User: The target is ferredoxin from Bacteriovorax stolpii.

Target sequence: MKECIDNCLNCFRVCEEAVSRAIESSNINTEHVKLLQACATICMTSAEFMMIESNYHYDTCGLCAKICRACAKDCENGSEAWMQECYEACTKCAYSCEGMSKMGH

Starting minibinder: SKKEIAKILVELLGEVLKDEDEKSEDNVYKALVYYAWIEALEEKGLLSEESRKKLEKIRKSKRFKEFEEKVEKDPEFRAFAEYMELRAKRIFN

Predicted structure:
């Protein structure tokens, strides 16, 4: 749980910054921006659900992992530093959230 | 349990304040989240003796005072701190 909370909050921050960078681009990818926003939202939500010990935190971690995997895929071939940071944070968060989700099984 | 969550958050606060390798701004936001929820749990008497002692040591540290100064000087950090304090107090108080 401790690692998953930290990874989610870190991913939340990285995705928030990534949204700012993506909307400043000369060629805005609207679908990527939406995914970054969704990722930031679910990461903060997942962290809070774990902190309040919600009965649903396994489900939100499962959704968080899915969205983080999709977000990482969008960033994985990016040449910019913020895309590499996003890929790394989302991959790490997805891995810990997948582990947390399986505990509710 | 809420005491176990408090222990986790105190550990995470101590770790984030020592981490010089991450972006300073991201560490401030993470510390704000951890600290707001720790304070809400503290007000409810939900810190173990071990956690209370650890938190007292953190609060006296130079790193914690630097964190407090960064928050005081930046309106965005202050706004986020107030938001997180409200959310945490509502849930744990």
């Amino acid at each position: 749980m401790k690692e998953c909370i930290d990874n989610c909050l870190n991913c939340f921050r990285v995705c928030e910054e990534a949204v700012s960078r993506a909307i400043e681009s000369s060629n805005i990818n609207t679908e990527h921006v939406k995914l970054l926003q969704a990722c930031a939202t679910i990461c903060m939500t997942s962290a809070e659900f774990m902190m309040i010990e919600s009965n649903y935190h396994y489900d939100t971690c499962g959704l968080c992992a899915k969205i983080c995997r999709a977000c990482a895929k969008d960033c994985e071939n990016g040449s910019e530093a913020w895309m590499q940071e996003c890929y790394e944070a989302c991959t790490k968060c997805a891995y810990s959230c997948e582990g947390m989700s399986k505990m509710g099984h | 349990s809420k005491k176990e969550i408090a222990k986790i958050l105190v550990e995470l606060l101590g770790e984030v304040l020592k981490d010089e390798d991450e972006k300073s701004e991201d560490n401030v936001y993470k510390a704000l989240v951890y600290y707001a929820w720790i304070e809400a749990l503290e007000e409810k008497g939900l810190l173990s003796e071990e956690s209370r002692k650890k938190l007292e040591k953190i609060r006296k540290s130079k790193r914690f005072k630097e964190f407090e100064e960064k928050v005081e000087k930046d309106p965005e950090f202050r706004a986020f701190a107030e938001y997180m304090e409200l959310r945490a107090k509502r849930i744990f108080n």

Reply: All structures and effects on binding here are computed predictions, not measurements.

User: With the starting binder as the template, what does Asp26 to Ala do?

Reply: It is predicted to weaken binding. Asp26, in binder helix 2, forms a salt bridge with target Arg13, though it also lies near the like-charged Glu17. The mutant cannot be placed reliably on the target, but losing the bridge plausibly outweighs relieving the repulsion.

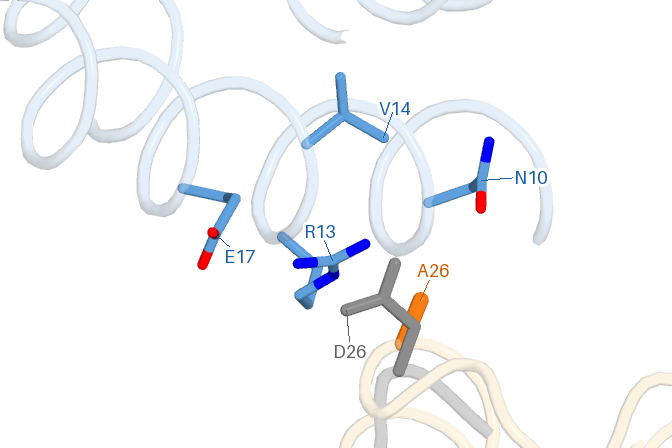
Asp26 to Ala, with the old side chain gray, the new one orange, and target residues, including Arg13 and Glu17, blue. Here and below, any dashes link polar atoms that lie close in one sampled model; a bond that most other predictions lack is treated as absent in the text.

User: What about Val33 to Met?

Reply: The predicted effect is strongly negative. Val33, in helix 2, rests against target Leu9. The longer methionine may not fit these surroundings, although the modelled complex is too uncertain to show it.

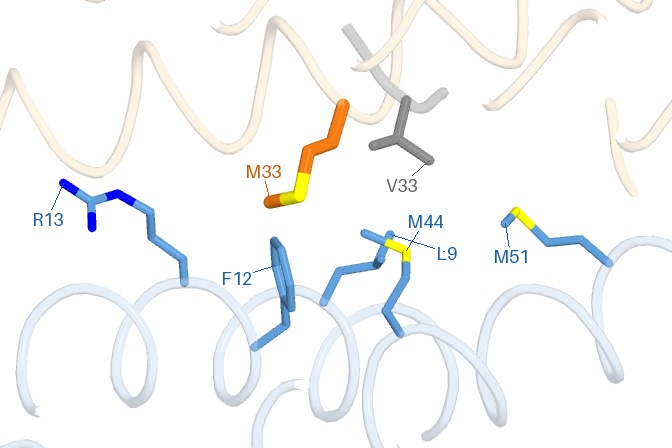
Val33 to Met, with target Leu9, Phe12 and Met44.

User: And Asp26 to Tyr?

Reply: This is predicted to be very damaging. No dependable binding arrangement emerges. Tyrosine gives up the salt bridge to target Arg13, and its bulk may explain why it fares worse than alanine.

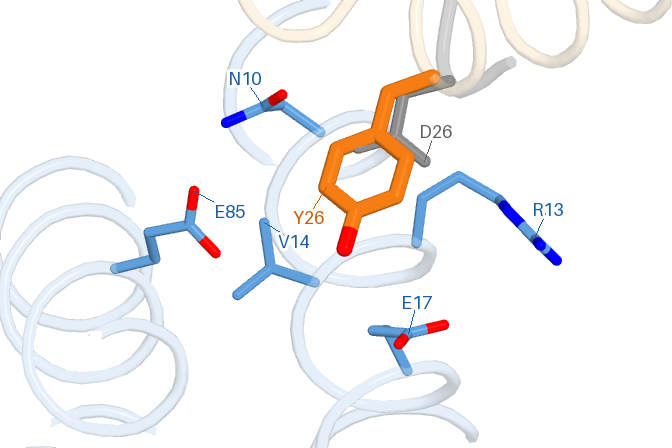
Asp26 to Tyr, with target Arg13, Glu17 and Glu85.

User: How does Ile8 to Gly with Glu15 to Leu fare?

Reply: The pair is predicted to impair binding severely. Both helix 1 residues engage target Lys2, Ile8 by packing and Glu15 through a salt bridge. The new contacts are uncertain, but glycine removes a side chain and can loosen a helix, while leucine removes the charge. Either could be responsible.

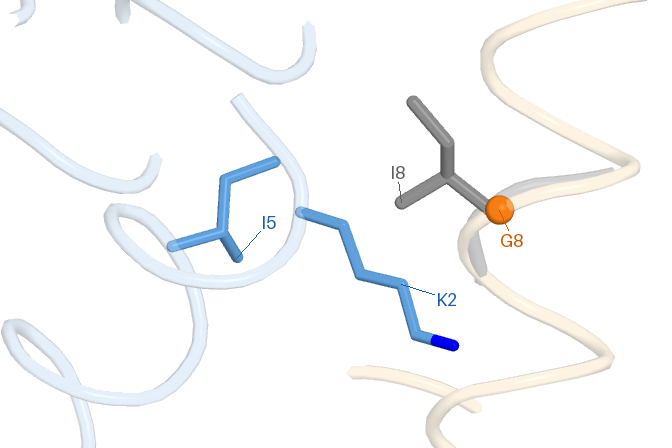
Ile8 to Gly, overlaid on the template's pose, with target Lys2 and Ile5.

User: What happens with Ile5 to Asn and Met84 to Lys?

Reply: Binding is predicted to weaken greatly. The binder's Ile5 lies against target Met51 and Glu53, while Met84, in helix 5, only grazes target Glu48. The design has no trustworthy placement. Lost hydrophobic packing is a possible cause, but the two effects cannot be separated.

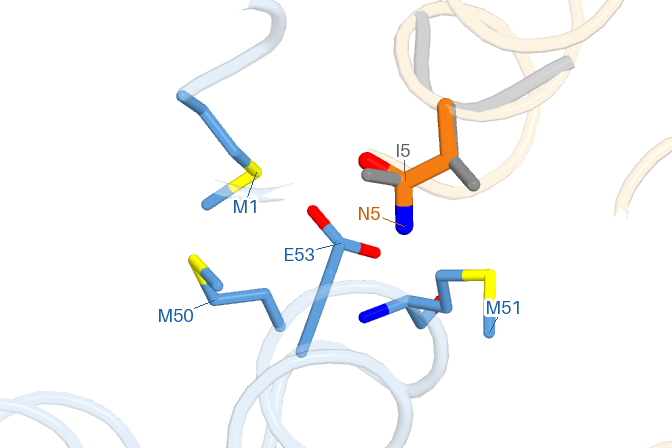
Ile5 to Asn, overlaid on the template's pose, with target Met51 and Glu53.

User: And Ser1 to Ala with Tyr29 to Asn?

Reply: The predicted effect is negative. Ser1 makes a backbone hydrogen bond to target Glu53, and Tyr29, in helix 2, leans on target Arg13. Alanine could in principle keep a backbone bond, and asparagine offers less surface than tyrosine, but without a reliable complex the cause stays open.

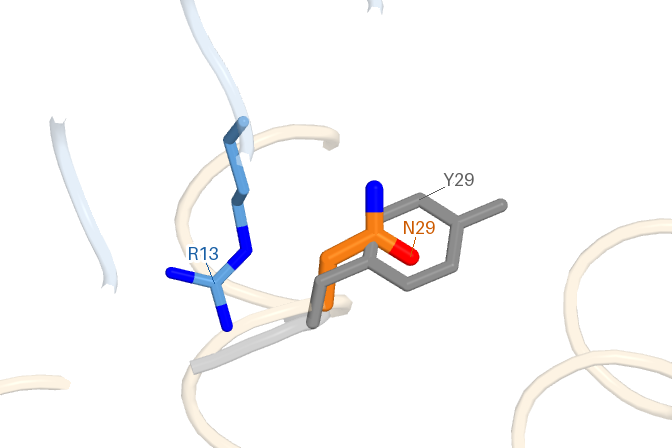
Tyr29 to Asn, with target Arg13.

User: What does Leu12 to Lys do?

Reply: It is predicted to be highly damaging. Leu12, in helix 1, nestles against target Lys2, Ile5 and Asp6. Where the lysine would sit is unclear, but it probably brings positive charge into a packed spot beside the target's own lysine.

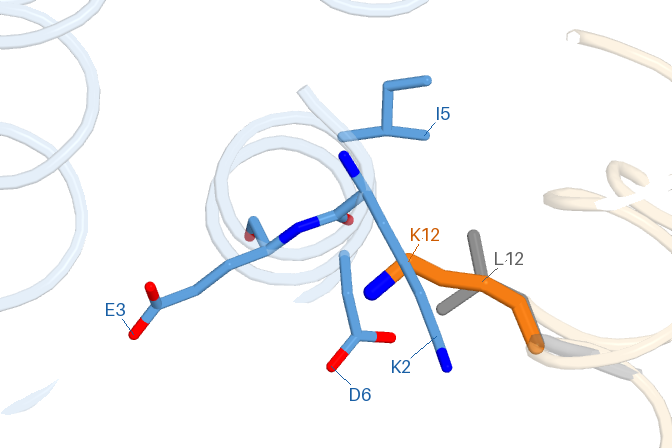
Leu12 to Lys, overlaid on the template's pose, with target Lys2, Ile5 and Asp6.

User: How about Ile5 to Met with Glu15 to Lys?

Reply: Together they are predicted to weaken binding sharply, leaving no convincing pose. One mutation reshapes the side chain that meets target Met51 and Glu53, and the other reverses a charge paired with target Lys2. Repulsion is plausible, though neither mutation is isolated.

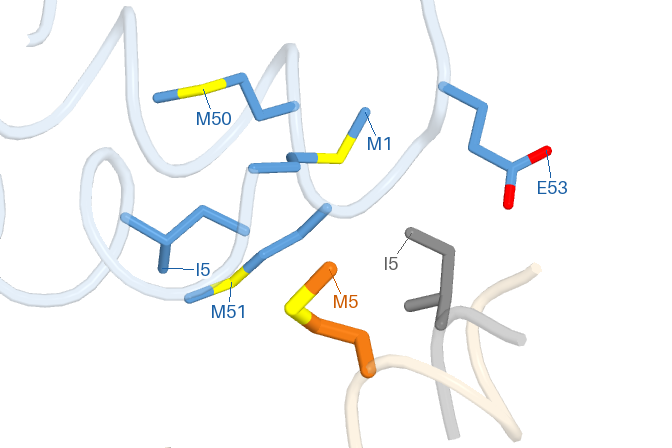
Ile5 to Met, with target Met51 and Glu53.

User: And Ile8 to Ala alone?

Reply: Its predicted effect is strongly negative, and the binder again lacks a clear placement. Alanine is probably too short to replace isoleucine against target Lys2. Since alanine suits helices, this suggests that the side chain's bulk matters.

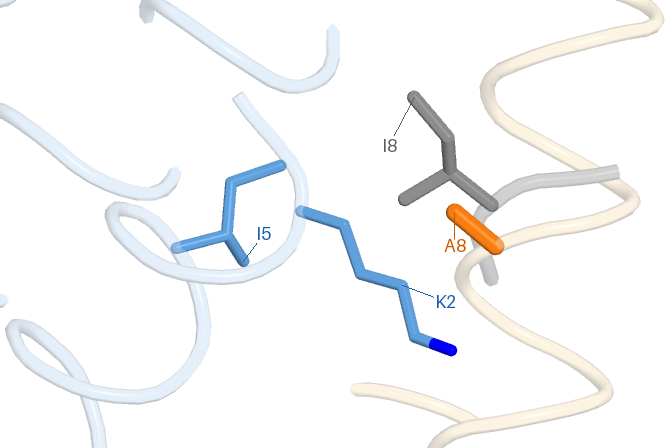
Ile8 to Ala, with target Lys2 and Ile5.

User: What about Trp37 to Phe?

Reply: This is predicted to improve binding, and the design becomes the template. At this helix 2 position, both rings touch target Glu48, Met51 and Ile52, and the binder's Val33 now reaches target Met44. The smaller ring may let the helix settle more snugly.

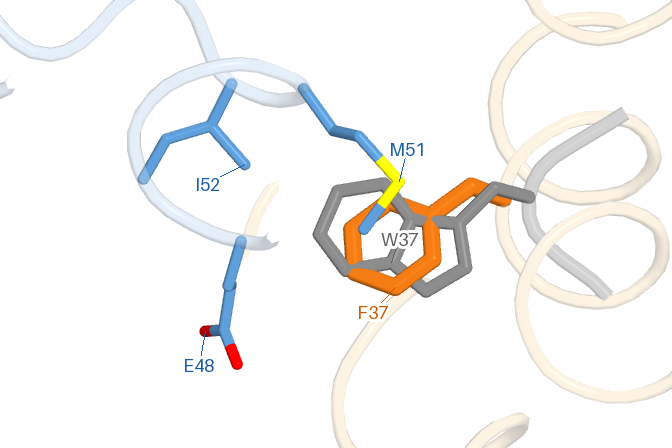
Trp37 to Phe, with target Glu48, Met51 and Ile52.

User: On that template, what do Val33 to Met and Ile91 to Leu do?

Reply: They are predicted to strengthen binding, and both join the template. Val33 touches target Leu9, Met44 and Met51, whereas Met33 meets Leu9 and Phe12. In helix 5, Leu91 keeps isoleucine's contacts with target Glu48 and Ile52 and adds Met51. The binder's Phe80, Arg87 and Phe92 gain packing against target Phe12, Met44 and Met51, respectively. Meanwhile, Leu12 loses target Ile5, and Asp26 loses its packing and salt bridge with target Arg13.

Met33 alone is predicted to be very damaging in the starting binder, so Phe37 or Leu91 may help accommodate it, or Leu91 may outweigh its cost.

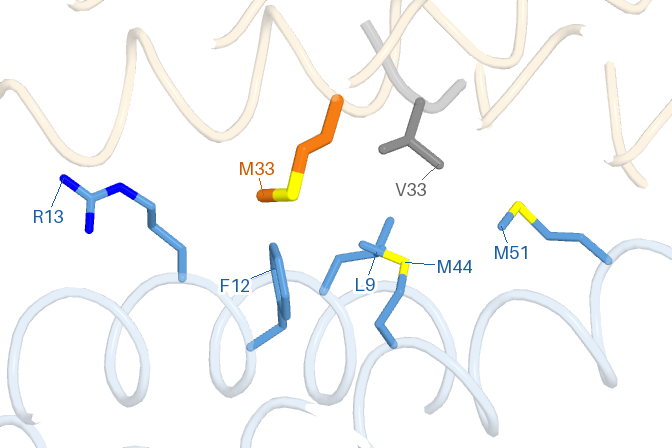
Val33 to Met, with target Leu9, Phe12, Met44 and Met51.

User: How does Leu12 to Ile fare?

Reply: It is predicted to impair binding. Both side chains touch target Lys2 and Asp6, and the binder's Phe37 even gains target Leu9, so the contacts do not explain the result.

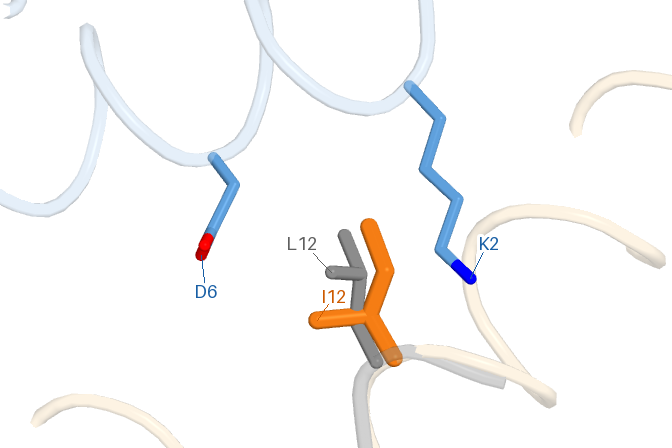
Leu12 to Ile, with target Lys2 and Asp6.

User: And Tyr29 to Asp?

Reply: The mutation is predicted to be tolerated, with essentially no change, so the template keeps Tyr29. Aspartate still lies against target Arg13, and the binder's Asp26 regains its packing and salt bridge there, perhaps offsetting the lost ring.

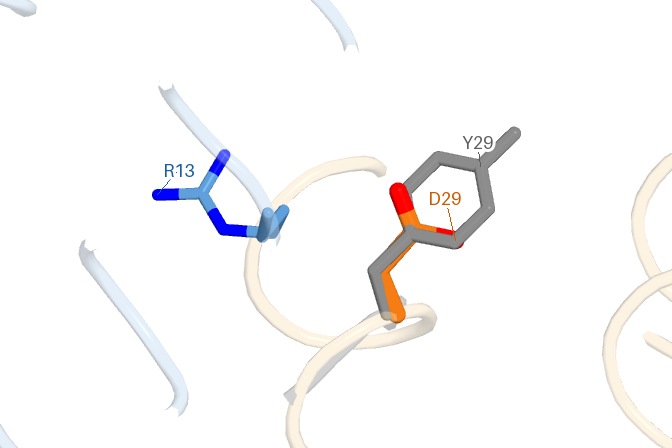
Tyr29 to Asp, with target Arg13.

User: What does Asp26 to Ala do on the current template?

Reply: Here it is predicted to be advantageous, and it is carried forward. In this template, Asp26 has no bridge to target Arg13 and sits near the negative target Glu85. Alanine just brushes Arg13, while the binder's Phe37 picks up contact with target Glu48. Unlike in the starting binder, the mutation seems to remove repulsion without sacrificing a salt bridge.

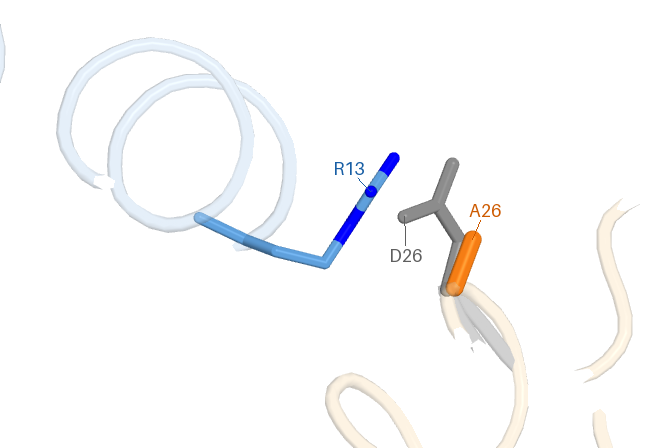
Asp26 to Ala, with target Arg13.

User: What about Ile8 to Asp with Met33 to Leu?

Reply: The predicted effect is strongly negative. Binder position 8 still meets target Lys2, and position 33 still meets target Leu9 and Phe12, so the contacts offer no explanation. The Ile8 to Ala design hints that hydrophobic bulk matters at position 8, but Leu33 may contribute too.

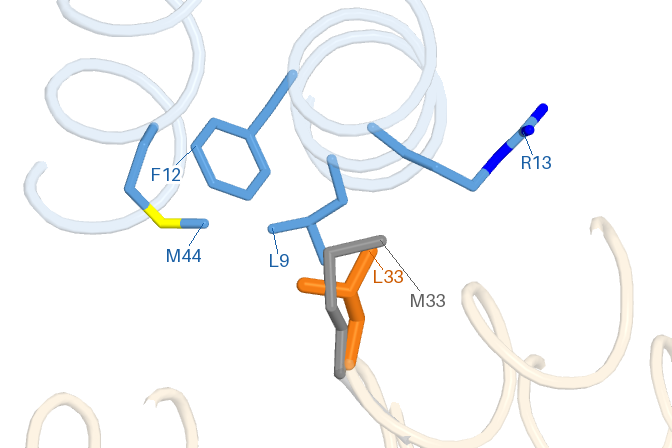
Met33 to Leu, with target Leu9 and Phe12.

User: And Tyr83 to Lys with Phe92 to Met?

Reply: This design is predicted to weaken binding greatly. In helix 5, Tyr83 skims target Phe12, while lysine makes no consistent contact. Phe92 presses against target Met51 and Ile52, while methionine only grazes Met51. The binder's Met33 also loses target Phe12, and Met84 loses target Met44. Together, the mutations appear to loosen the hydrophobic interface.

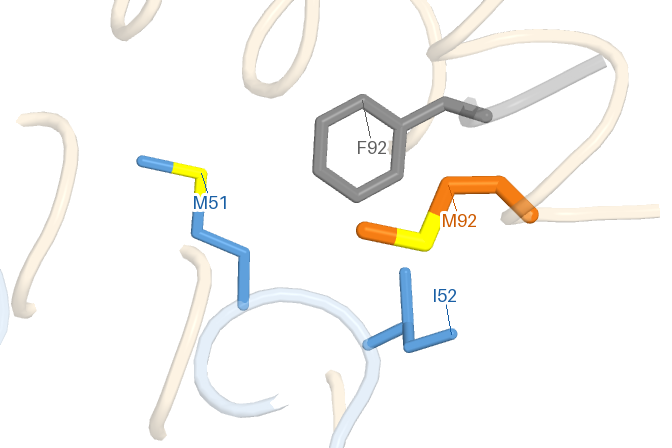
Phe92 to Met, with target Met51 and Ile52.

User: Which design is best overall?

Reply: The one combining Asp26 to Ala, Val33 to Met, Trp37 to Phe and Ile91 to Leu, which is predicted to bind far better than the start, with a confidently modelled interface.

Final sequence: SKKEIAKILVELLGEVLKDEDEKSEANVYKALMYYAFIEALEEKGLLSEESRKKLEKIRKSKRFKEFEEKVEKDPEFRAFAEYMELRAKRLFN

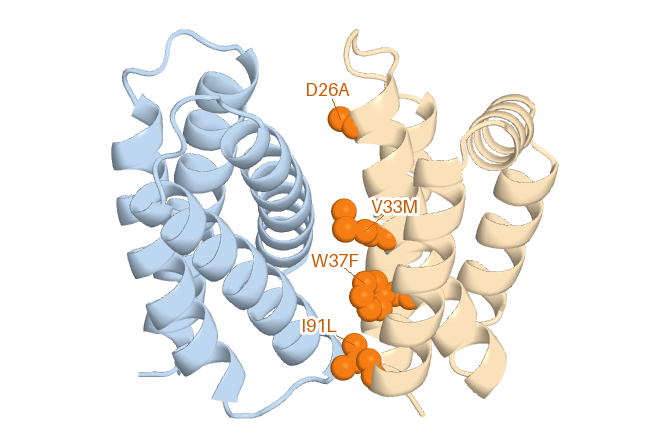
The final complex, with the target pale blue, the binder pale orange, and side chains that differ from the start as orange spheres.

User: What does this target want from a binder?

Reply: The predictions favor hydrophobic coverage of target Leu9, Phe12, Met44, Met51 and Ile52. The binder supplies it through Ile5, Leu9, Met33, Phe37, Phe80, Met84, Leu91 and Phe92. Phenylalanine is preferred to tryptophan at position 37, while Met33 and Leu91 are supported only as a pair alongside it. Beside target Lys2, the predictions favor the binder's bulky, nonpolar Ile8 and Leu12.

The best design also keeps polar partners, none tested alone: binder Glu11 and Glu15 with target Lys2, Lys23 with target Glu85, Arg87 with target Glu48, and Tyr34 with target Asp6. Binder position 29 accepts tyrosine or aspartate, and position 26 favors alanine over aspartate once its salt bridge is gone.

The predictions argue against shrinking the binder's Ile8 or replacing Leu12 with lysine or isoleucine. Less directly, paired mutations caution against making position 5 polar, removing the negative charge at 15, or giving up the aromatic rings at 83 and 92.